# Nanobody mutations against the E. coli SSB domain

This site on the SSB domain of Escherichia coli single-stranded DNA-binding protein poses a mixed chemical problem. A helix, several strands and a loop present hydrophobic side chains next to charged groups and polar backbone, and a nanobody has to accommodate them all on one surface.

Target sequence: VNKVILVGNLGQDPEVRYMPNGGAVANITLATSESWRDKATGEMKEQTEWHRVVLFGKLAEVASEYLRKGSQVYIEGQLRTRKWTDQSGQDRYTTEVVVNVGGTMQ

Starting nanobody: EVQLVESGGGVVQPGGSLRLSCAASGFTFRLALLYWYRQAAGIERELIASIDLDGDTKYVDSVKGRFTISRDNSENTMYLQMNSLRAEDTGLYYCAALFLHRDSGIYRIEKYWGQGTLVTVSS

Predicted structure:
């Protein structure tokens, strides 16, 4: 099973781009935070994690119309790691949460 | 409240046809991505067809040319026309919708499911 649920806040407005076939892609940066009490000190601790979320097609367009920096969202998606080559020629790997809108159907 | 209700399932002979319906309420139907899934006994639920907001359709190879997904935004209803049915098409058929909506100050992007309608193809 590959399922991710995130509840968090946007760090910036969605960034929308278009693929060569005309399909929209929205990139969302989402912050999630966890808090706990440090048993040694009694202090409350907090850790923030940043997640890359990708939406496609008309869902991407709708989301970019309504979501803004600071918007709180609940998102269900799946993890996907993509490989890319940076400007220096080195391979890089980026893990994203992708909201699946039909998988690999034809 | 979000609701998806399938209907139209039944028993049919090989080569026959059925038309499934998915009546939707509780959300803005025209802004949802819509799906049909099926589940045969002992197998995980599989996506078989999808239709986006613009009406663009996609199918898995096993149903392509035999099944047609469509949507009627004025009736908040999605359909699956199933032709040339085969024994391996037997299973529970689920509709699903994926959309953005706001609930209690939180925007949600999640998939909602119907309860399923049974299709049995047997002679």
């Amino acid at each position: 099973v590959n399922k991710v649920i995130l509840v968090g806040n946007l760090g910036q407005d969605p960034e929308v781009r278009y693929m060569p076939n005309g399909g929209a892609v929205a990139n969302i940066t989402l912050a999630t935070s966890e808090s706990w009490r440090d048993k040694a000190t009694g202090e409350m601790k907090e850790q923030t994690e940043w997640h890359r979320v990708v939406l496609f097609g008309k869902l991407a367009e709708v989301a970019s119309e309504y979501l803004r920096k600071g918007s709180q969202v609940y998102i269900e998606g799946q993890l996907r790691t993509r490989k890319w080559t940076d400007q220096s020629g080195q391979d890089r790997y980026t893990t994203e949460v992708v909201v699946n809108v039909g998988g690999t159907m034809q | 409240e979000v609701q998806l209700v399938e209907s139209g399932g039944g028993v049919v002979q090989p080569g026959g046809s059925l038309r499934l319906s998915c009546a939707a309420s509780g959300f803005t139907f025209r802004l949802a991505l819509l799906y049909w899934y099926r589940q045969a006994a002992g197998i995980e639920r599989e996506l078989i067809a999808s239709i986006d907001l613009d009406g663009d359709t996609k199918y898995v190879d096993s149903v392509k040319g035999r099944f047609t997904i469509s949507r009627d935004n004025s009736e908040n209803t999605m359909y699956l026309q199933m032709n040339s049915l085969r024994a391996e098409d037997t299973g529970l058929y689920y509709c699903a919708a994926l959309f953005l909506h706001r609930d209690s100050g939180i925007y949600r992007i999640e998939k909602y499911w119907g309860q399923g309608t049974l299709v049995t193809v047997s002679s």

All structures and binding effects here are computed, not measured. Residues are numbered sequentially along each chain, without an antibody numbering scheme. Each design is built from and compared with the current lead, the best design so far.

## Y35L

The Y35L mutation is predicted to enhance affinity greatly, and this design becomes the current lead. In CDR1, Leu35 keeps the tyrosine's contact with target Val101 but gives up its hydrogen bond to that residue's backbone. Binder Tyr37 takes over the bond and binder Leu47 also reaches Val101, suggesting that the smaller residue lets these neighbours settle against the target loop.

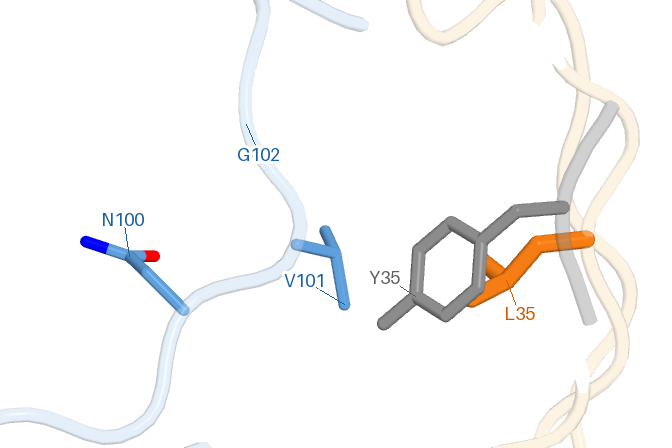
Y35L beside target Asn100, Val101 and Gly102, with the old side chain gray, the new one orange and the target blue. These views use one predicted model apiece and draw its polar contacts as dashes; some don't hold up in repeat predictions, and the text doesn't count them.

## L98V

With L98V, the modelled complex seems much more loosely bound. In CDR3, Leu98 touches target Leu59 and Val99, whereas valine trades Val99 for Val101. Binder Leu35, Tyr37 and Leu47 all lose their hold on Val101, so the cost may extend beyond the mutated residue.

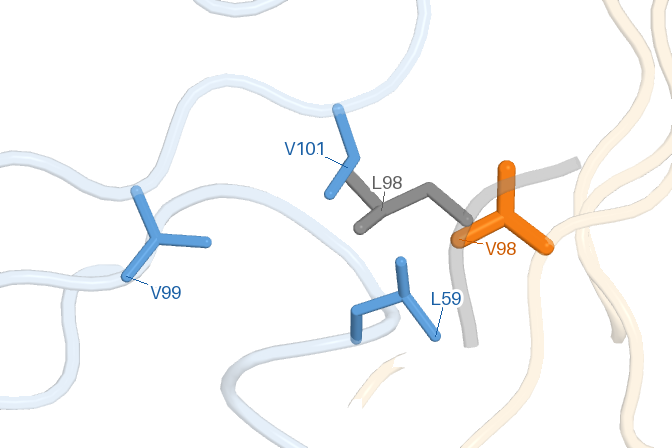
L98V with target Leu59, Val99 and Val101.

## D54Y

For binding, D54Y is predicted to be very harmful. Asp54 in CDR2 forms a salt bridge with target Lys58, which neutral tyrosine cannot replace. That loss is a plausible cause, though the mutant yields no reliable structure to inspect.

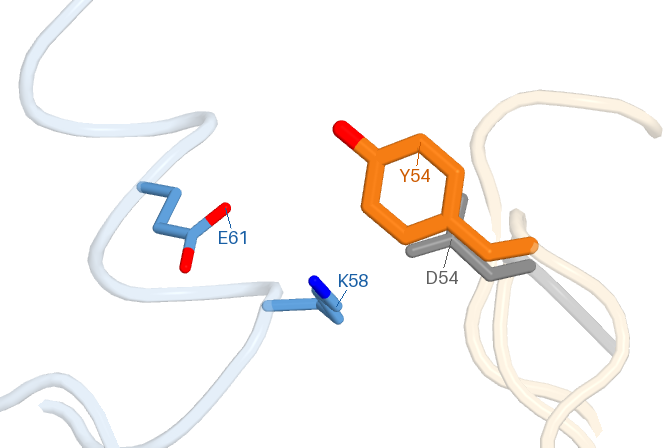
D54Y with target Lys58 and Glu61.

## I109A

The I109A mutation sharply reduces predicted affinity. Ile109 in CDR3 sits among target Leu55, Leu59, Ile75 and Val99, while its backbone pairs with target Tyr74 and Glu76. Alanine probably leaves that hydrophobic pocket unfilled, but the mutant cannot be placed with confidence.

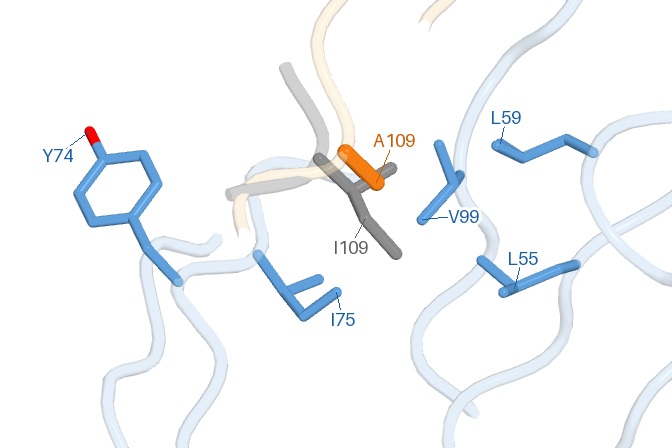
I109A with target Leu55, Leu59, Ile75 and Val99.

## I106T

With I106T, the modelled complex seems about as tightly bound, and the lead keeps isoleucine. Both CDR3 residues lie against target Gln72, Val73 and Tyr74. Threonine adds a hydrogen bond to Gln72, which may only repay the cost of taking its hydroxyl out of water.

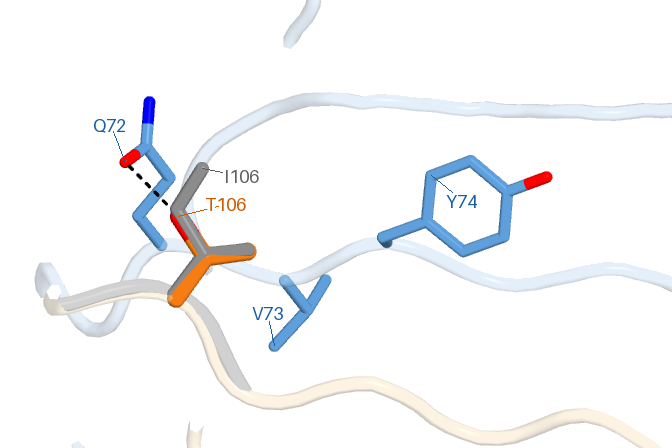
I106T with target Gln72, Val73 and Tyr74.

## L33Y

For binding, L33Y is predicted to be harmful. Leu33 in CDR1 only grazes target Val101, while tyrosine rests against both Val101 and target Leu59. However, binder Leu35 and Leu47 lose contact with Val101 and binder Tyr37 loses its hydrogen bond there, which may outweigh the gain.

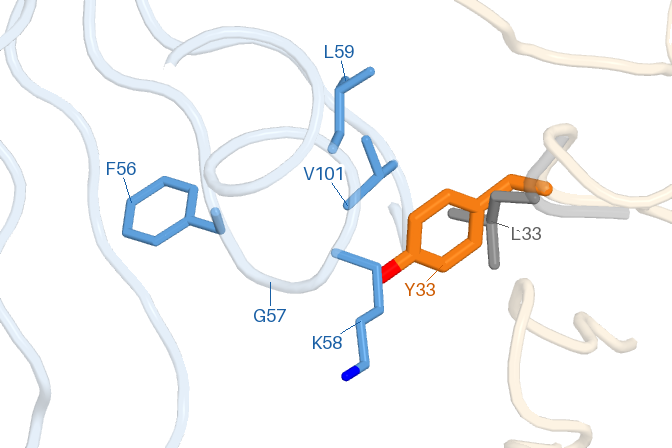
L33Y with target Lys58, Leu59 and Val101.

## Y59V and I109V

Together, Y59V and I109V reduce predicted affinity. In CDR2, position 59 loses its backbone hydrogen bond with target Gln106 and merely brushes target Met105. Binder Val109 keeps the strand pairing but no longer reaches target Leu55, and binder Tyr107 leaves target Ser71. Either mutation could be responsible.

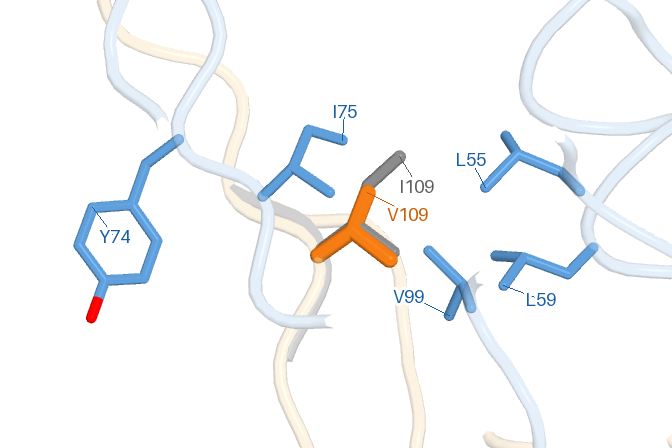
I109V with target Leu55, Leu59, Ile75 and Val99.

## L98F

With L98F, the computed complex seems far more loosely bound. Binder Phe98 retains leucine's contacts with target Leu59 and Val99 and adds Val101, so the contacts do not explain the drop. Since valine also fares poorly, leucine's particular shape may matter.

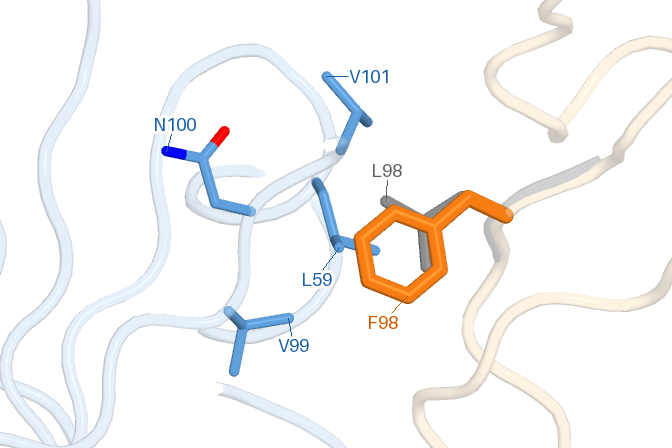
L98F with target Leu59, Val99 and Val101.

## L33D and L35Y

For binding, L33D with L35Y is expected to be harmful. Binder position 33 swaps a faint contact with target Val101 for one with target Leu59. Binder Tyr35 finds no stable partner where leucine touches Val101, and binder Tyr37 loses its hydrogen bond. A charge may suit this hydrophobic patch poorly, but the two effects are not separated.

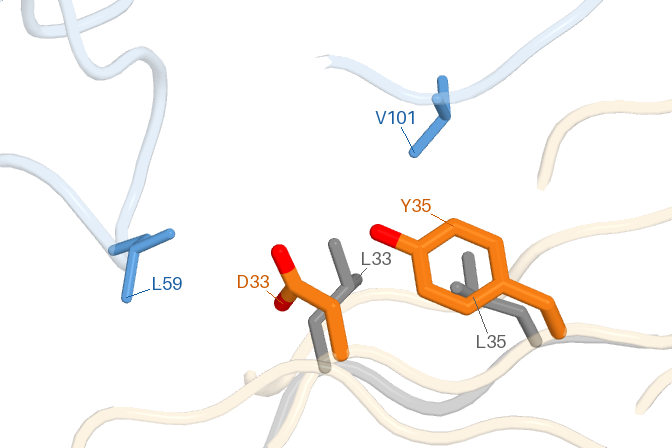
L33D and L35Y with target Leu59 and Val101.

## Y107L

The Y107L mutation greatly reduces predicted affinity. Tyr107 in CDR3 lies against target Leu67 and Ser71, and its backbone bonds to target Gln72 and Tyr74. The ring may steady this pairing, although the leucine variant gives no trustworthy binding geometry to check.

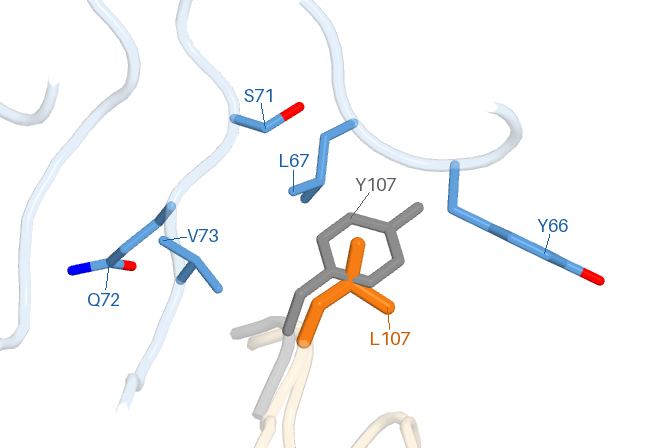
Y107L with target Tyr66, Leu67, Ser71 and Gln72.

## E110K

With E110K, the modelled complex seems more tightly bound, and the current lead now carries Y35L and E110K. Glu110 in CDR3 holds a negative charge close to target Glu76. Lysine forms a salt bridge there instead, and turning repulsion into attraction apparently outweighs a lost contact with target Tyr74.

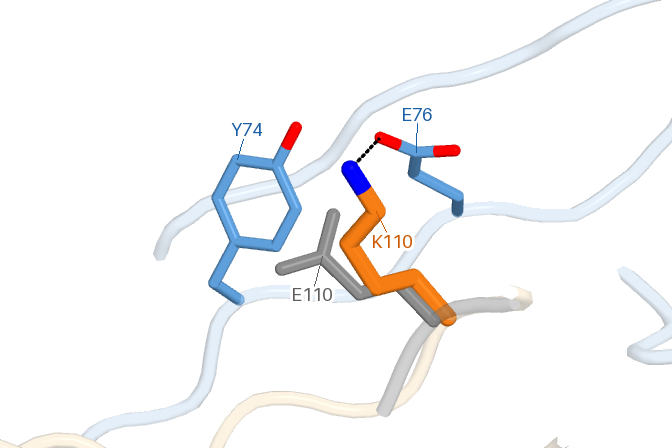
E110K with target Tyr74 and Glu76.

## L35M

For binding, L35M is predicted to be detrimental. Methionine touches target Val101 as leucine does, and binder Leu33 gains contact there too. Elsewhere, binder Ile109 loses target Leu55 and Val99, so the longer CDR1 side chain may disturb how CDR3 sits.

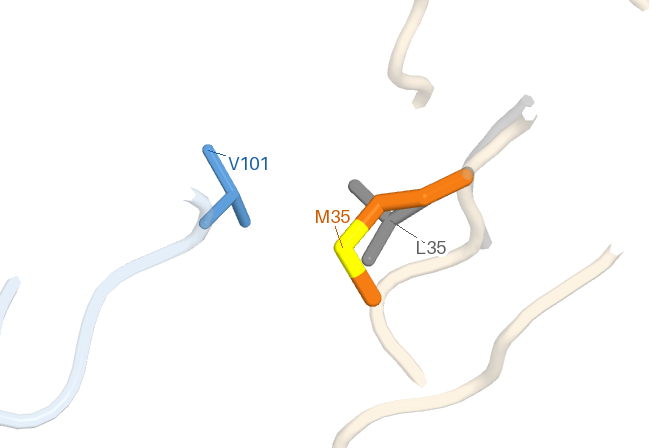
L35M with target Val101.

## L33F and F99L

The L33F and F99L mutations lower predicted affinity. Binder Phe33 makes fuller contact with target Val101 than leucine does, while CDR3 position 99 only skims target Leu59 before and after. These contacts neither explain the loss nor single out one mutation.

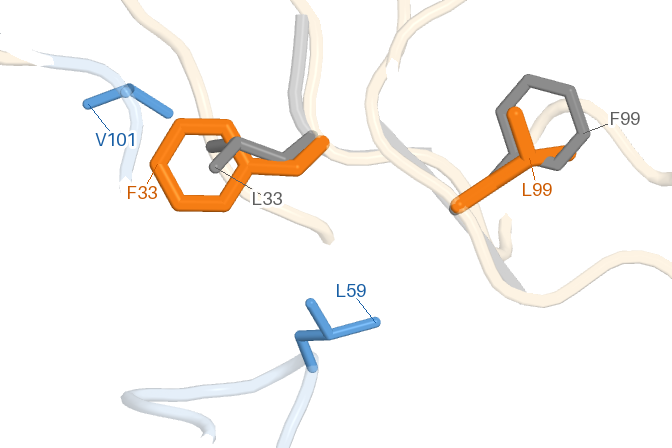
L33F and F99L with target Leu59 and Val101.

## D52R

With D52R, the complex is predicted to be much more loosely bound. Asp52 in CDR2 sits against target Lys58, so arginine would bring a bulky positive group up to another positive charge. Repulsion is a reasonable inference, but no dependable bound structure emerges.

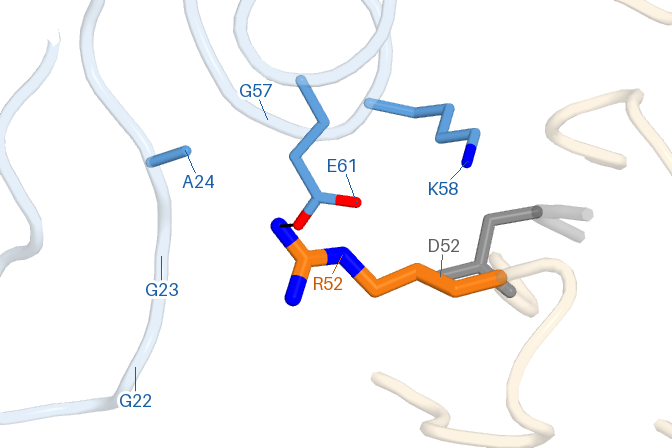
D52R with target Gly57, Lys58 and Glu61.

## Y107I and I109A

For binding, Y107I with I109A is computed to be very harmful. Both CDR3 positions keep their backbone hydrogen bonds, but Ala109 loses all of isoleucine's hydrophobic contacts, and Ile107 exchanges target Ser71 for Tyr66. Binder Leu100 also slips from target Leu67 to Tyr66. In keeping with I109A alone, backbone pairing appears to need side-chain support.

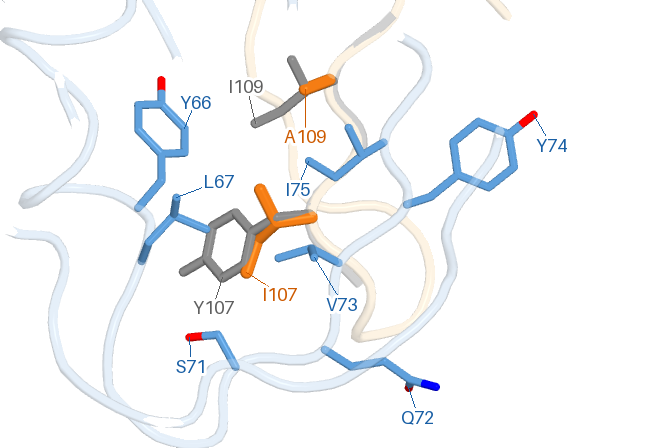
Y107I and I109A with target Tyr66, Leu67, Tyr74 and Ile75.

## L98W and L100V

The L98W and L100V mutations strongly reduce predicted affinity. Binder Trp98 adds target Asn100 and Val101 to leucine's contacts, while binder Val100 keeps target Ala63 and trades Leu67 for Val62 and Tyr66. Binder Ile109 loses target Val99, and binder Lys64 loses a hydrogen bond to target Gln106. The fit may be distorted, though neither mutation is tested alone.

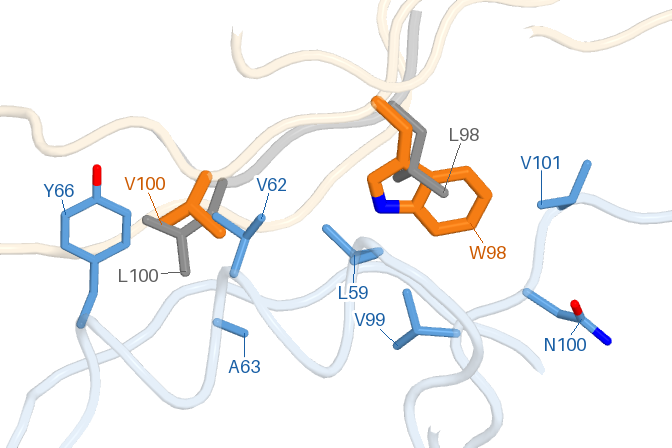
L98W and L100V with target Leu59, Ala63, Tyr66 and Val99.

## T57E

With T57E, the modelled complex seems about as tightly bound, and the mutation is not kept. Either residue at this CDR2 position makes only glancing contact with target Gln106, so the new charge probably has little to act on.

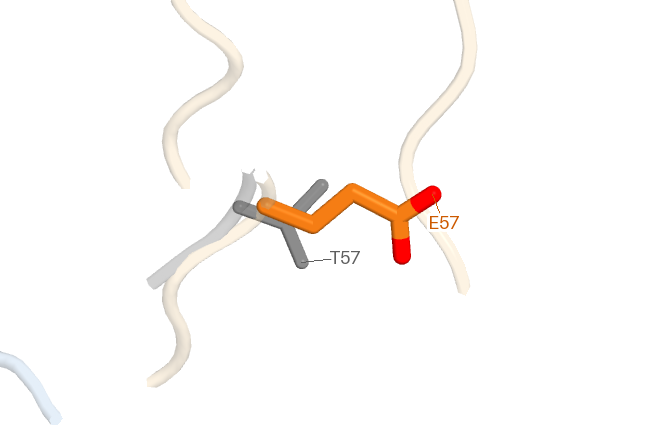
T57E, with no target residue near enough to draw.

## L35Q and L98N

For binding, L35Q with L98N is predicted to be severely harmful. The two binder leucines cover target Val101, Leu59 and Val99, and polar amides are probably poor partners for this nonpolar surface. The mutant's placement is uncertain, as is each mutation's share of the loss.

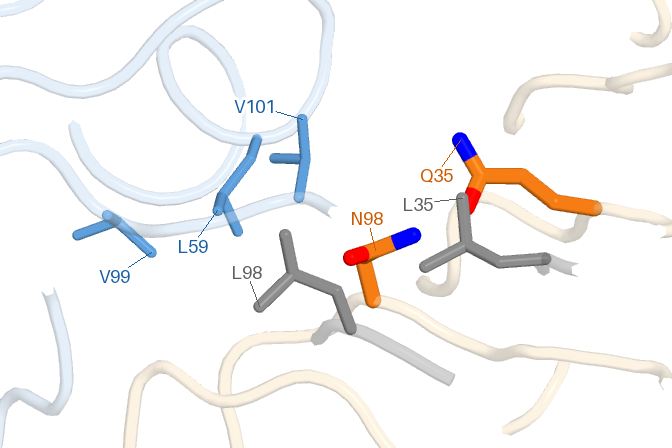
L35Q and L98N with target Leu59, Val99 and Val101.

## L33Y and L35Y

The L33Y and L35Y mutations enhance predicted affinity, and this design becomes the current lead. The leucines reach only target Val101, whereas with two tyrosines the nanobody shifts position. Binder Tyr33 hydrogen-bonds to the backbone of target Lys58 and touches Lys58, Leu59 and Val101. Binder Tyr35 bonds to the backbone of Val101, while binder Tyr37 moves its bond to target Gly103, where binder Leu47 now also rests.

In earlier designs carrying Glu110, either tyrosine paired with a leucine fares worse than two leucines. The rings therefore seem to depend on each other, perhaps because the shifted arrangement needs both.

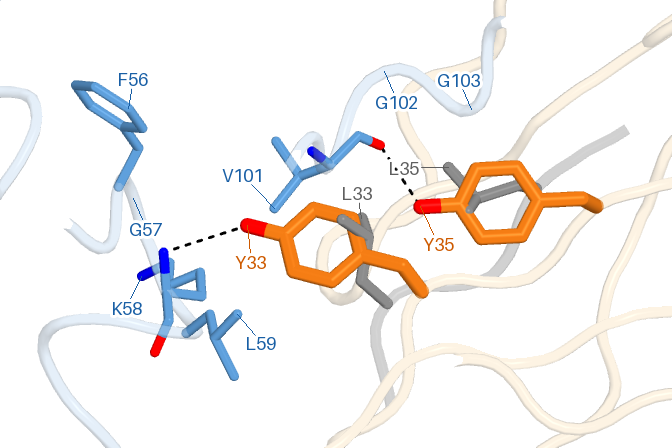
L33Y and L35Y with target Lys58, Leu59, Val101 and Gly103.

## The resulting design and what the target favors

The best design overall carries L33Y and E110K, with position 35 back at its original tyrosine. It is predicted to bind far better than the starting nanobody, and its interface is modelled with confidence.

Final sequence: EVQLVESGGGVVQPGGSLRLSCAASGFTFRLAYLYWYRQAAGIERELIASIDLDGDTKYVDSVKGRFTISRDNSENTMYLQMNSLRAEDTGLYYCAALFLHRDSGIYRIKKYWGQGTLVTVSS

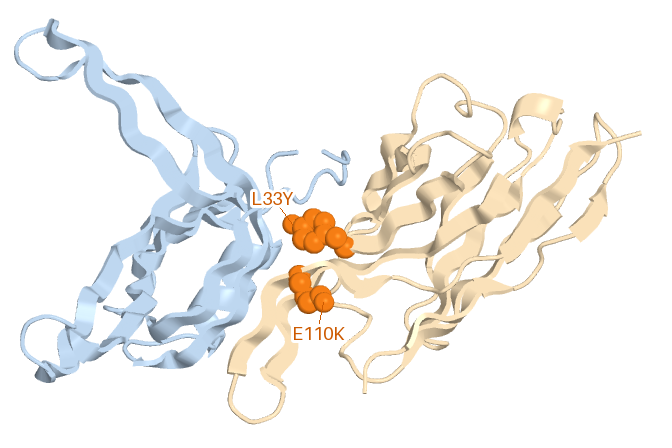
The whole final complex, with the target pale blue, the binder pale orange and the L33Y and E110K side chains as orange spheres.

The predictions favor a CDR3 that pairs its backbone with the target strand at Gln72, Tyr74 and Glu76 and supports that pairing with well-fitted side chains. On the binder, these are tyrosine at 107, isoleucine at 109 to fill the hydrophobic pocket, and leucine at 98, where both smaller valine and larger phenylalanine fare much worse.

They also favor complementary charges, with binder Asp52 and Asp54 near target Lys58 and binder Lys110 opposite target Glu76. In CDR1, the preferred arrangement is a pair of tyrosines at 33 and 35, which cover nonpolar surface while hydrogen-bonding to the target backbone. Binder positions 57 and 106 each tolerate the one polar replacement tried.

The changes to avoid, by these predictions, are shrinking binder Ile109, replacing the ring of binder Tyr107 with an aliphatic group, facing a target charge with a like charge, and putting amides or carboxylates against the hydrophobic patch. Extra contacts alone are a poor guide, and neighbouring positions are best judged together.